Changing a Nanobody Against Signal Peptidase I

The target was signal peptidase I from Candidatus Roizmanbacteria, or possibly one domain of it. Enzymes of this family cut signal peptides from exported proteins.

Target sequence: MLGFISAFIIASSSMRPSLFKGDVVFTCPTRYVKSGDIITFKRQDTIVTHRALETARTIITKGDANGTPDQVHISKQDVIGKVCFVLPFGRMFHIFFTSA

Starting binder, a 126-residue nanobody: QVQLVESGGGPVEAGGSLRLSCAASGRTFGTPAMAWFRQAPGKEREFLSVLYGPNGATSIADSVKGRFTMSRDPAKITVYLQMNGLKPEDTAVYYCAALGPRTDVRLRDPSDYGDWGQGTQVTVSS

Computed backbone of the complex, before any changes:
Amino acid sequence: MLGFISAFIIASSSMRPSLFKGDVVFTCPTRYVKSGDIITFKRQDTIVTHRALETARTIITKGDANGTPDQVHISKQDVIGKVCFVLPFGRMFHIFFTSA
Amino acid sequence: QVQLVESGGGPVEAGGSLRLSCAASGRTFGTPAMAWFRQAPGKEREFLSVLYGPNGATSIADSVKGRFTMSRDPAKITVYLQMNGLKPEDTAVYYCAALGPRTDVRLRDPSDYGDWGQGTQVTVSS
């Protein structure tokens, strides 16, 4: 159960334009996080989905829509998984109801 | 949906130990986190411990740190709460919960957990 594929509904706009609120992401287990991977991870007491920028002993992450990297770095133990599949329900909703 | 069944509760004398089990079944996709909460009569549910991620990392509430330990079996189908040095104030219904399928959820907030077990009673006598 834990450490297998998990699904998450994206609840914020911090990964636009890559992910929209309401998109469903599926995370796959990964032994290695590479720069550029989108990962879901624990940050303090919150579950977050952001892009990995640098991957060493700690991982530096950033929301694609944010101006700066996340200030709190995470460890490999905090990673829940790498986004490996997306159902773009949020993007589809955005297309139907807006044109920005 | 994940179905959760707790077991291992019961009466125990102060200073004693119990191991609670939570068997998960149902959906083939796993939950990203499993947690233990407890609720004493007349009180709000209290976060105890959460196990998350592929390596089984844990976080535990300060109130039980050093006495309670969360773990999982090697097959990752059952999680456990080992409770040592039990005190009368540990008397409560203990619940297993699985995190809901959203990002930006709070791991210590019971309202963010989507699936709950029925609970198992732990009664610590002096």

The site included two target strands, Ser6 to Ile10 and Thr46 to Thr49, with their adjoining loops. It also took in Phe26, Lys42, helical Gln77 and Asp78, and nearby Ile80. Residues are numbered sequentially along each chain, not by an antibody scheme, and CDR1 to CDR3 are the nanobody's binding loops.

All structures and binding outcomes here were computed, and none was measured. Each mutant was made from the best design so far and compared with it, beginning with a nanobody that could not be placed reliably on the target.

1. Pro101→Arg and Asp104→Tyr, both in CDR3, were predicted to impair binding. The pair put a flexible cation in place of a rigid ring and an aromatic group in place of an acid. Neither parent nor mutant had a dependable position on the target, so contacts could not explain the loss. The starting design was kept.

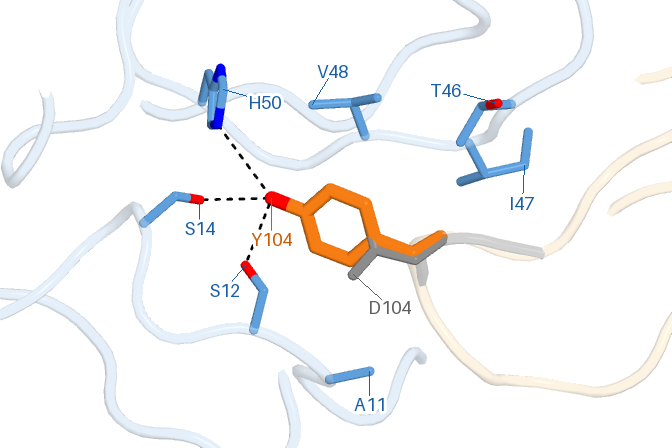
The Asp104→Tyr change near target Ala11, Ser12 and Ile47, with the old side chain in gray, the new one in orange and target residues in blue. Each close-up shows one of several predicted models, with close polar atoms joined by dashes; the text follows the consensus of the predictions, so the two can differ.

2. Arg106→Thr in CDR3 was disfavored by the calculation. A long, positive side chain became short and neutral, but the binder's placement remained uncertain and offered no structural explanation. Arg106 stayed.

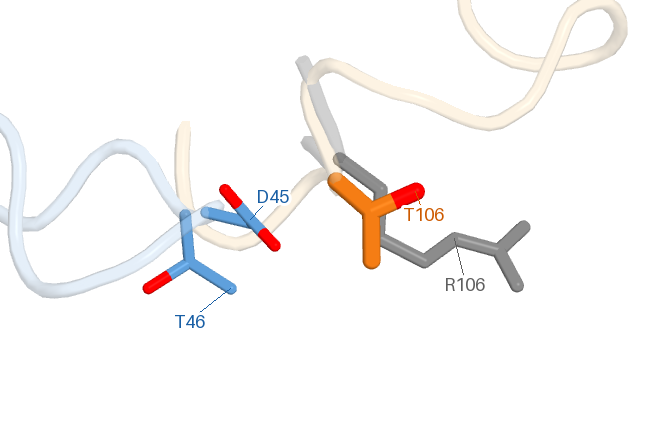
The Arg106→Thr change near target Asp45 and Thr46.

3. Leu51→Ser in CDR2 and Thr103→Asp in CDR3 produced a large predicted gain. The binder now took up a defined position. Asp103 paired its backbone with target Ile9, lay against Ile10, and hydrogen-bonded to Thr49 and the backbone of Ala11. A short carboxylate is well suited to accepting bonds from hydroxyl and backbone NH groups, so it may have anchored the loop. Ser51 made no consistent contact, although an indirect effect could not be excluded. Both changes were carried forward.

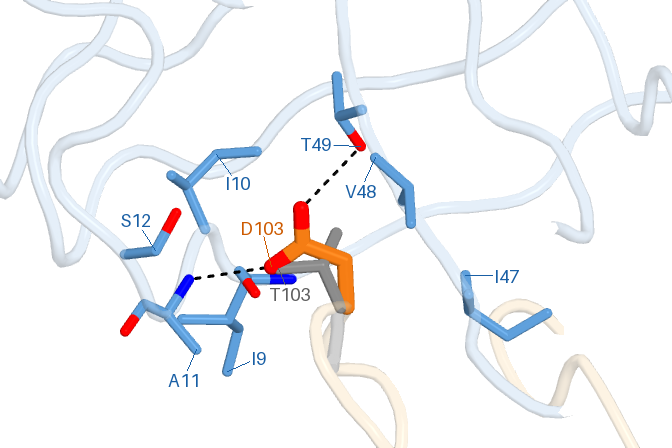
The Thr103→Asp change among target Ile9, Ile10, Ala11 and Thr49.

4. Thr31→Ile in CDR1 and Asp104→Glu in CDR3 left predicted affinity about the same. Thr31 had no regular partner, and Ile31 only grazed target Ser6. Glu104 kept the aspartate's backbone bond to target Ile47 while reaching Ala11 and hydrogen-bonding to Ser12. Binder Gly30 also gained a backbone bond to target Ala7. These additions brought no net advantage, and neither change was kept.

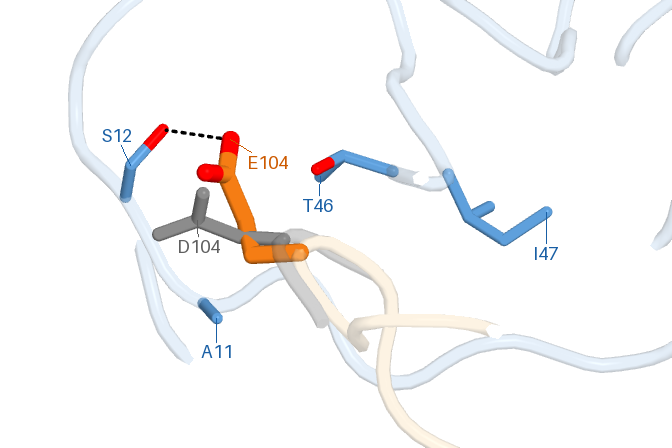
The Asp104→Glu change beside target Ala11, Ser12 and Ile47.

5. Asp104→Glu alone made no appreciable difference to predicted binding. The longer acid again touched target Ala11 and preserved the backbone bond to Ile47, this time without the bond to Ser12. The useful interaction here seemed to belong to the main chain, which either acid could supply. Asp104 was retained.

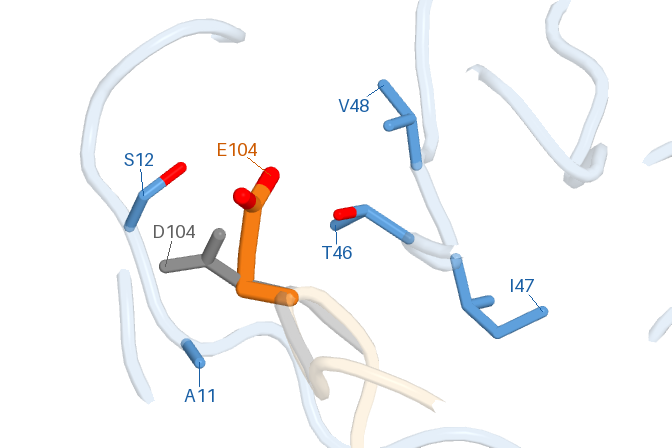
The Asp104→Glu change with target Ala11, Thr46, Ile47 and Val48.

6. Gly53→Leu and Ser59→Arg, both in CDR2, were predicted to destabilize the complex severely. Gly53 had brushed target Ile80 and Ser59 had brushed Asp45, so a hydrophobic group and a cation might have seemed suitable. Instead the mutant could no longer be placed with confidence. Crowding or an altered loop shape was plausible, but neither change could be singled out, and both were dropped.

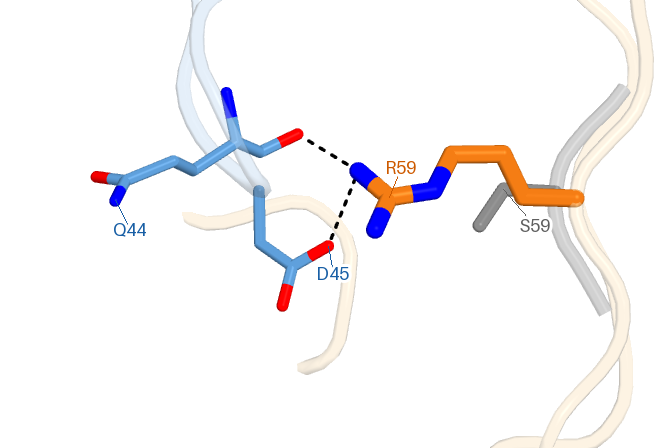
The Ser59→Arg change near target Gln44 and Asp45.

7. With Tyr52→Asn in CDR2, predicted affinity fell. The tyrosine had rested against target Lys42, whereas the shorter asparagine scarcely reached it, and binder Pro32 lost its contact with target Phe8. An aromatic ring offers a broad surface for the hydrocarbon portion of lysine, which a small amide probably could not replace. Tyr52 stayed.

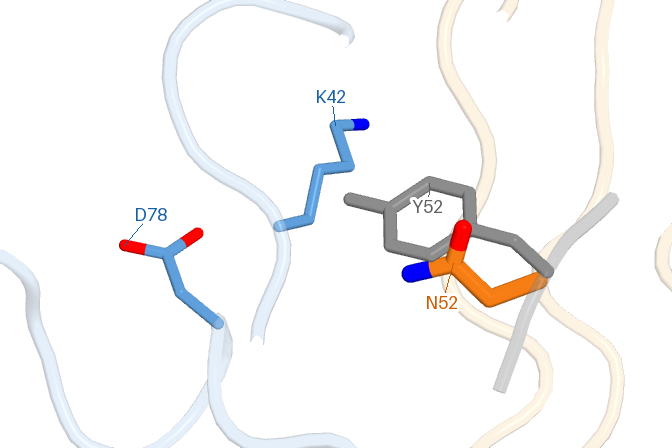
The Tyr52→Asn change beside target Lys42 and Asp78.

8. Tyr52→Trp in CDR2 and the reversion Asp103→Thr in CDR3 gave a predicted loss. No reliable arrangement remained to show the former contacts of position 52 with target Lys42, or of position 103 with Ile9, Ile10, Ala11 and Thr49. This fitted an anchoring role for Asp103, though the bulkier tryptophan could also have been responsible. The mutant was set aside.

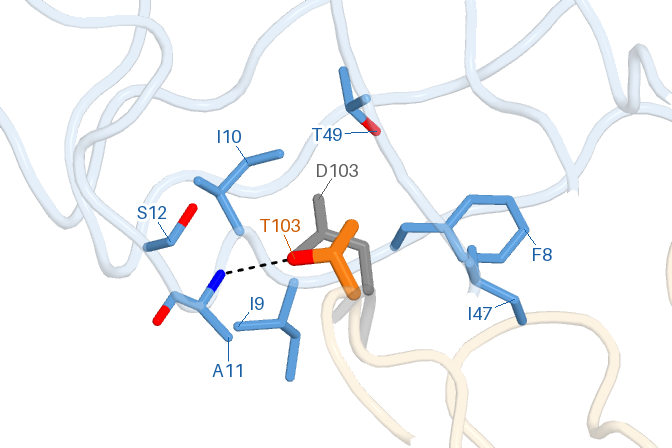
The Asp103→Thr change among target Ile9, Ile10, Ala11 and Thr49.

9. Gly53→Arg in CDR2 and Leu107→Asp in CDR3 were strongly disfavored by the calculation. Leu107 had nestled against target Lys42, Asp45 and Ile47, with a backbone bond to Asp45, but the mutant's placement was uncertain. Aspartate would remove hydrophobic surface and bring one acid close to another. As in mutant 6, a large residue had also displaced Gly53 near target Ile80, so either change could have mattered. Neither was kept.

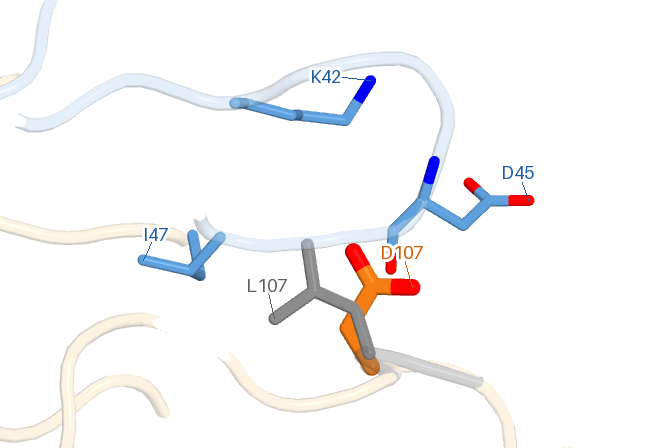
The Leu107→Asp change near target Lys42, Asp45 and Ile47, with the mutant laid onto the earlier design's pose.

10. Gly30→Ser in CDR1 and Arg102→Tyr in CDR3 were predicted to improve binding. Gly30 had made only slight contact with target Ala7. Ser30 lay against Phe4 and hydrogen-bonded to the Gly3 backbone, while its own backbone bonded to Ile5 and Ser6. Tyr102 covered target Ala11 as well as Ile9, which arginine had already touched, and binder Pro101 gained contact with Ile9. Serine appeared to suit the exposed backbone, and tyrosine the nonpolar patch. The pair entered the best design so far.

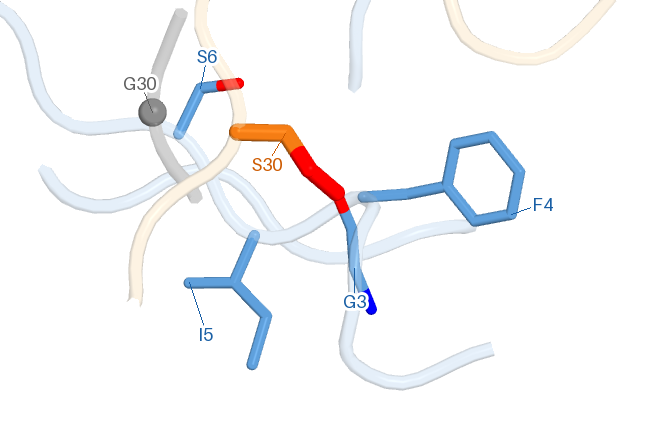
The Gly30→Ser change along target Gly3 to Ser6, with the old binder laid onto the new pose.

11. Pro101→Ile in CDR3 was favored by the calculation. Both residues lay against target Ile9 and formed a backbone bond with it, so the contacts alone did not explain the gain. Isoleucine is branched, hydrophobic and comfortable in extended strands, and it may have fitted alongside the target strand better than proline. Ile101 was carried forward.

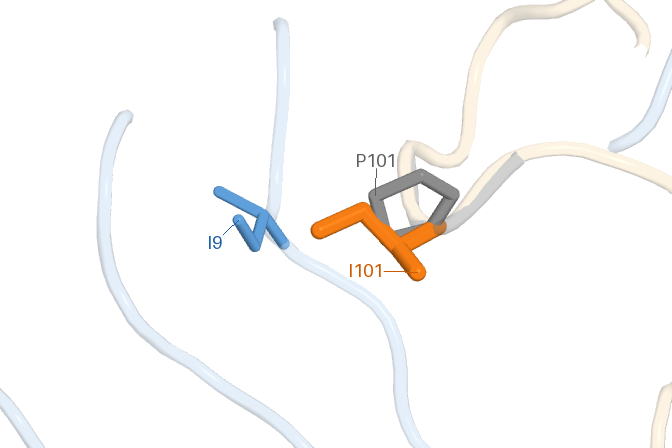
The Pro101→Ile change beside target Ile9.

12. The reversion Ser30→Gly in CDR1 was predicted to impair binding. Glycine kept the backbone bond to target Ile5 but lost the bond to Ser6 and the contact with Phe4. Elsewhere, binder Pro32 parted from target Ser6 and binder Pro54 from Phe4. This single change showed that Ser30 contributed in its own right, perhaps by steadying CDR1 where glycine allowed more movement. Serine was retained.

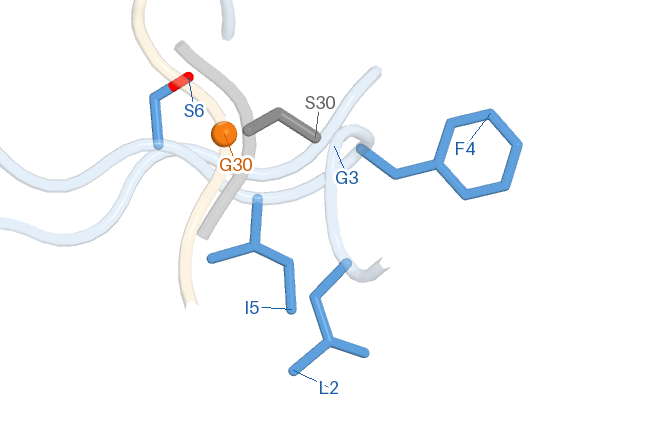
The Ser30→Gly change along target Leu2 to Ser6.

13. When Ser30→Gly was combined with Asp104→Glu, predicted affinity fell. Gly30 kept a backbone bond to target Ser6 but gave up Phe4 and Ile5. Glu104 maintained the bond to Ile47, touched Ala11 and hydrogen-bonded to Ser12. As before, the glutamate's extra reach brought no evident benefit, and the loss probably came from removing serine. Both changes were discarded.

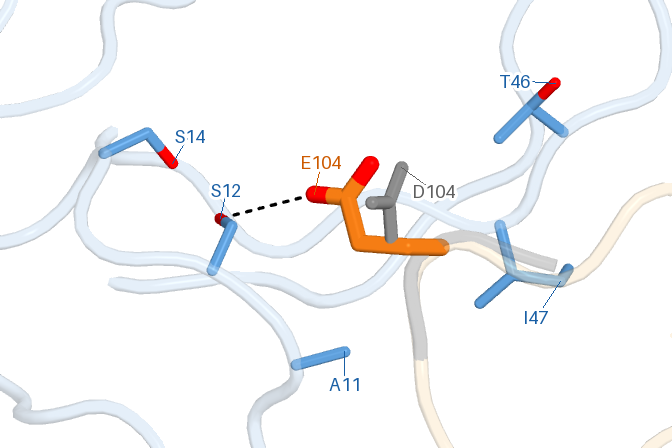
The Asp104→Glu change near target Ala11, Ser12, Ser14 and Ile47.

14. Reverting both Ser30→Gly and Tyr102→Arg caused a large predicted loss. Gly30 held only the backbone bond to target Ile5, and the contacts of binder Pro32 with Ser6 and Pro54 with Phe4 disappeared again. Arg102 touched target Ala11 but not Ile9. The decline exceeded that of mutant 12, suggesting that the tyrosine made a contribution of its own. The best design so far was unchanged.

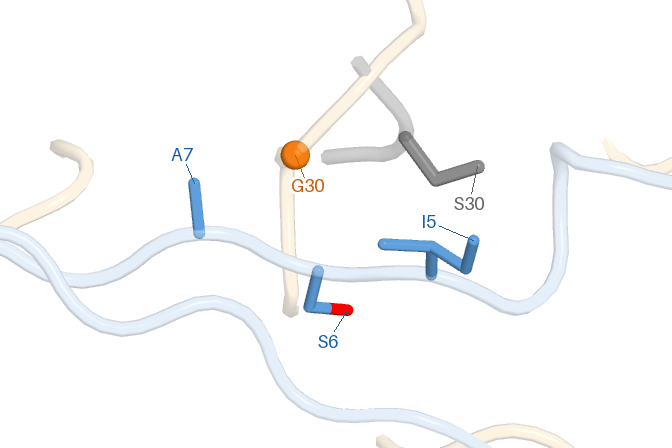
The Ser30→Gly change near target Ile5, Ser6 and Ala7, with the old binder laid onto the new pose.

15. Ala57→Arg in CDR2 and Asp104→Glu in CDR3 were predicted to destabilize the complex greatly. Alanine had just reached target Gln77, whereas arginine pressed against it and formed a salt bridge with Asp78. Glu104 touched Ala11 and kept its bond to Ile47, while binder Pro32 lost target Ser6. Since Glu104 had been neutral earlier, Arg57 was the likelier cause, although the contacts did not account for so large a loss. Despite the salt bridge, the mutant was dropped.

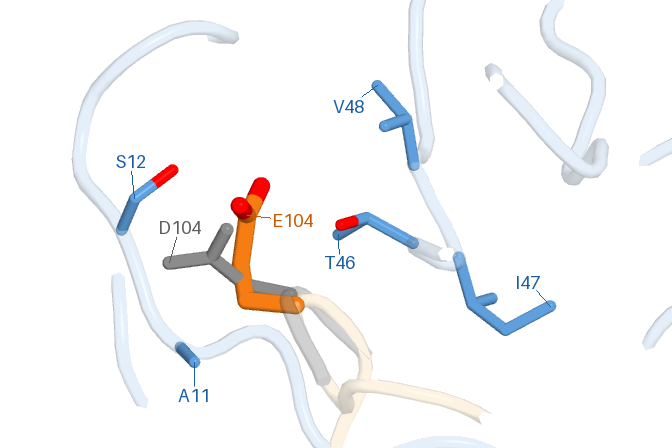
The Asp104→Glu change near target Ala11, Ser12 and Ile47.

16. With Tyr52→Phe in CDR2 and Tyr102→Arg in CDR3, predicted affinity fell sharply. In the best design so far, Tyr52 both contacted target Lys42 and hydrogen-bonded to Asp78. Phenylalanine touched both residues but lacked the hydroxyl for that bond. Arg102 again kept Ala11 and lost Ile9, and binder Pro32 lost target Ser6. Each change removed an interaction, so their shares could not yet be separated. Both tyrosines stayed.

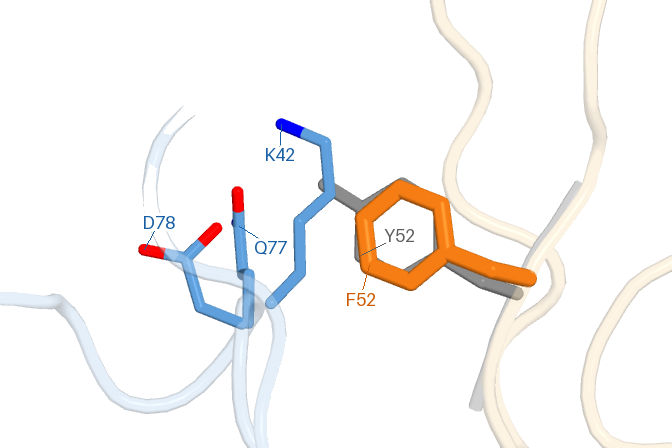
The Tyr52→Phe change beside target Lys42, Gln77 and Asp78.

17. Tyr102→Arg alone was disfavored by the calculation. The same contacts vanished, position 102 with target Ile9 and binder Pro32 with target Ser6, supporting the view that a ring covered the nonpolar patch better than a flexible cation. The loss was smaller than in mutant 16, which implied that the Tyr52 hydroxyl also mattered. Tyr102 was kept.

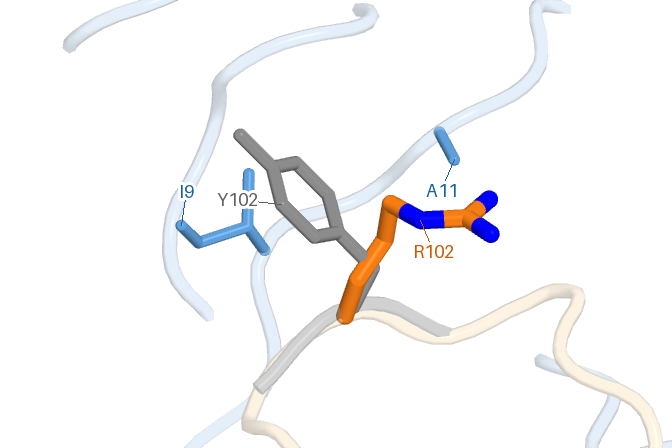
The Tyr102→Arg change beside target Ile9 and Ala11.

18. Pro54→Glu in CDR2 and Leu99→Phe in CDR3 were predicted to impair binding severely. Pro54 had sat against target Phe4 and Ile80, and Leu99 had lightly touched Ile47, but the mutant had no dependable placement. A charge would be poorly accommodated between those hydrophobic residues, and a larger ring might have crowded CDR3. Neither explanation was tested separately, and both changes were dropped.

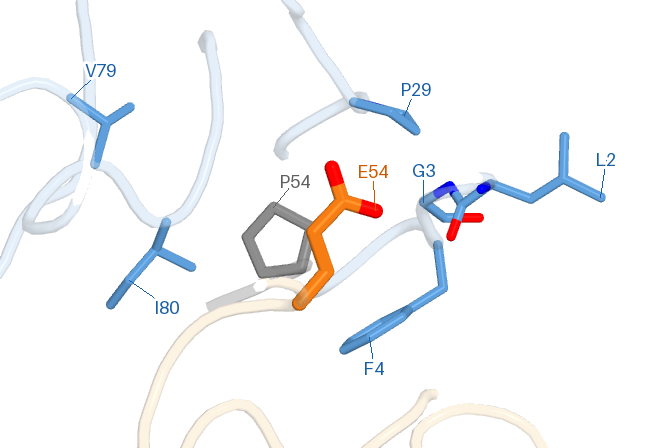
The Pro54→Glu change near target Phe4, Pro29 and Ile80.

The best design overall was mutant 11, carrying Gly30→Ser, Leu51→Ser, Pro101→Ile, Arg102→Tyr and Thr103→Asp. It was strongly favored over the start by the calculation, although its modelled interface was only moderately confident.

Final sequence: QVQLVESGGGPVEAGGSLRLSCAASGRTFSTPAMAWFRQAPGKEREFLSVSYGPNGATSIADSVKGRFTMSRDPAKITVYLQMNGLKPEDTAVYYCAALGIYDDVRLRDPSDYGDWGQGTQVTVSS

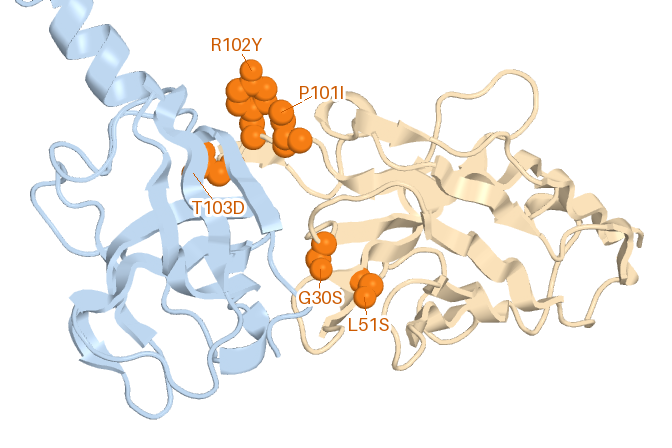
The final complex, with the target in pale blue, the binder in pale orange and side chains that differ from the start as orange spheres.

Against this target, the predictions favored a CDR3 that paired its backbone with both strands: binder positions 101 and 103 with target Ile9, positions 104 and 105 with Ile47, and position 107 with the adjoining Asp45. Isoleucine at 101 and tyrosine at 102 suited target Ile9 and Ala11. Aspartate at 103 appeared to anchor the loop at Ala11 and Thr49, though it was never tested alone, while either acid served at 104. Leu107 lay against target Ile47 and Lys42, and Arg108, which was never varied, formed a salt bridge with Asp45.

In the other loops, the predictions favored serine at 30 along target Gly3 to Ser6, and tyrosine at 52, with its ring against Lys42 and its hydroxyl at Asp78. Binder Phe29, Pro32 and Pro54 supplied nonpolar cover for target Phe4, Ile5, Phe8, Phe26 and Ile80.

The clearest choices to avoid were glycine at 30, asparagine at 52 and arginine at 102. Bulky residues at 53, arginine at 57 and acids at 54 or 107 were also suspect, but were disfavored only in combination with other changes. An extra hydrogen bond or salt bridge did not by itself ensure a predicted gain.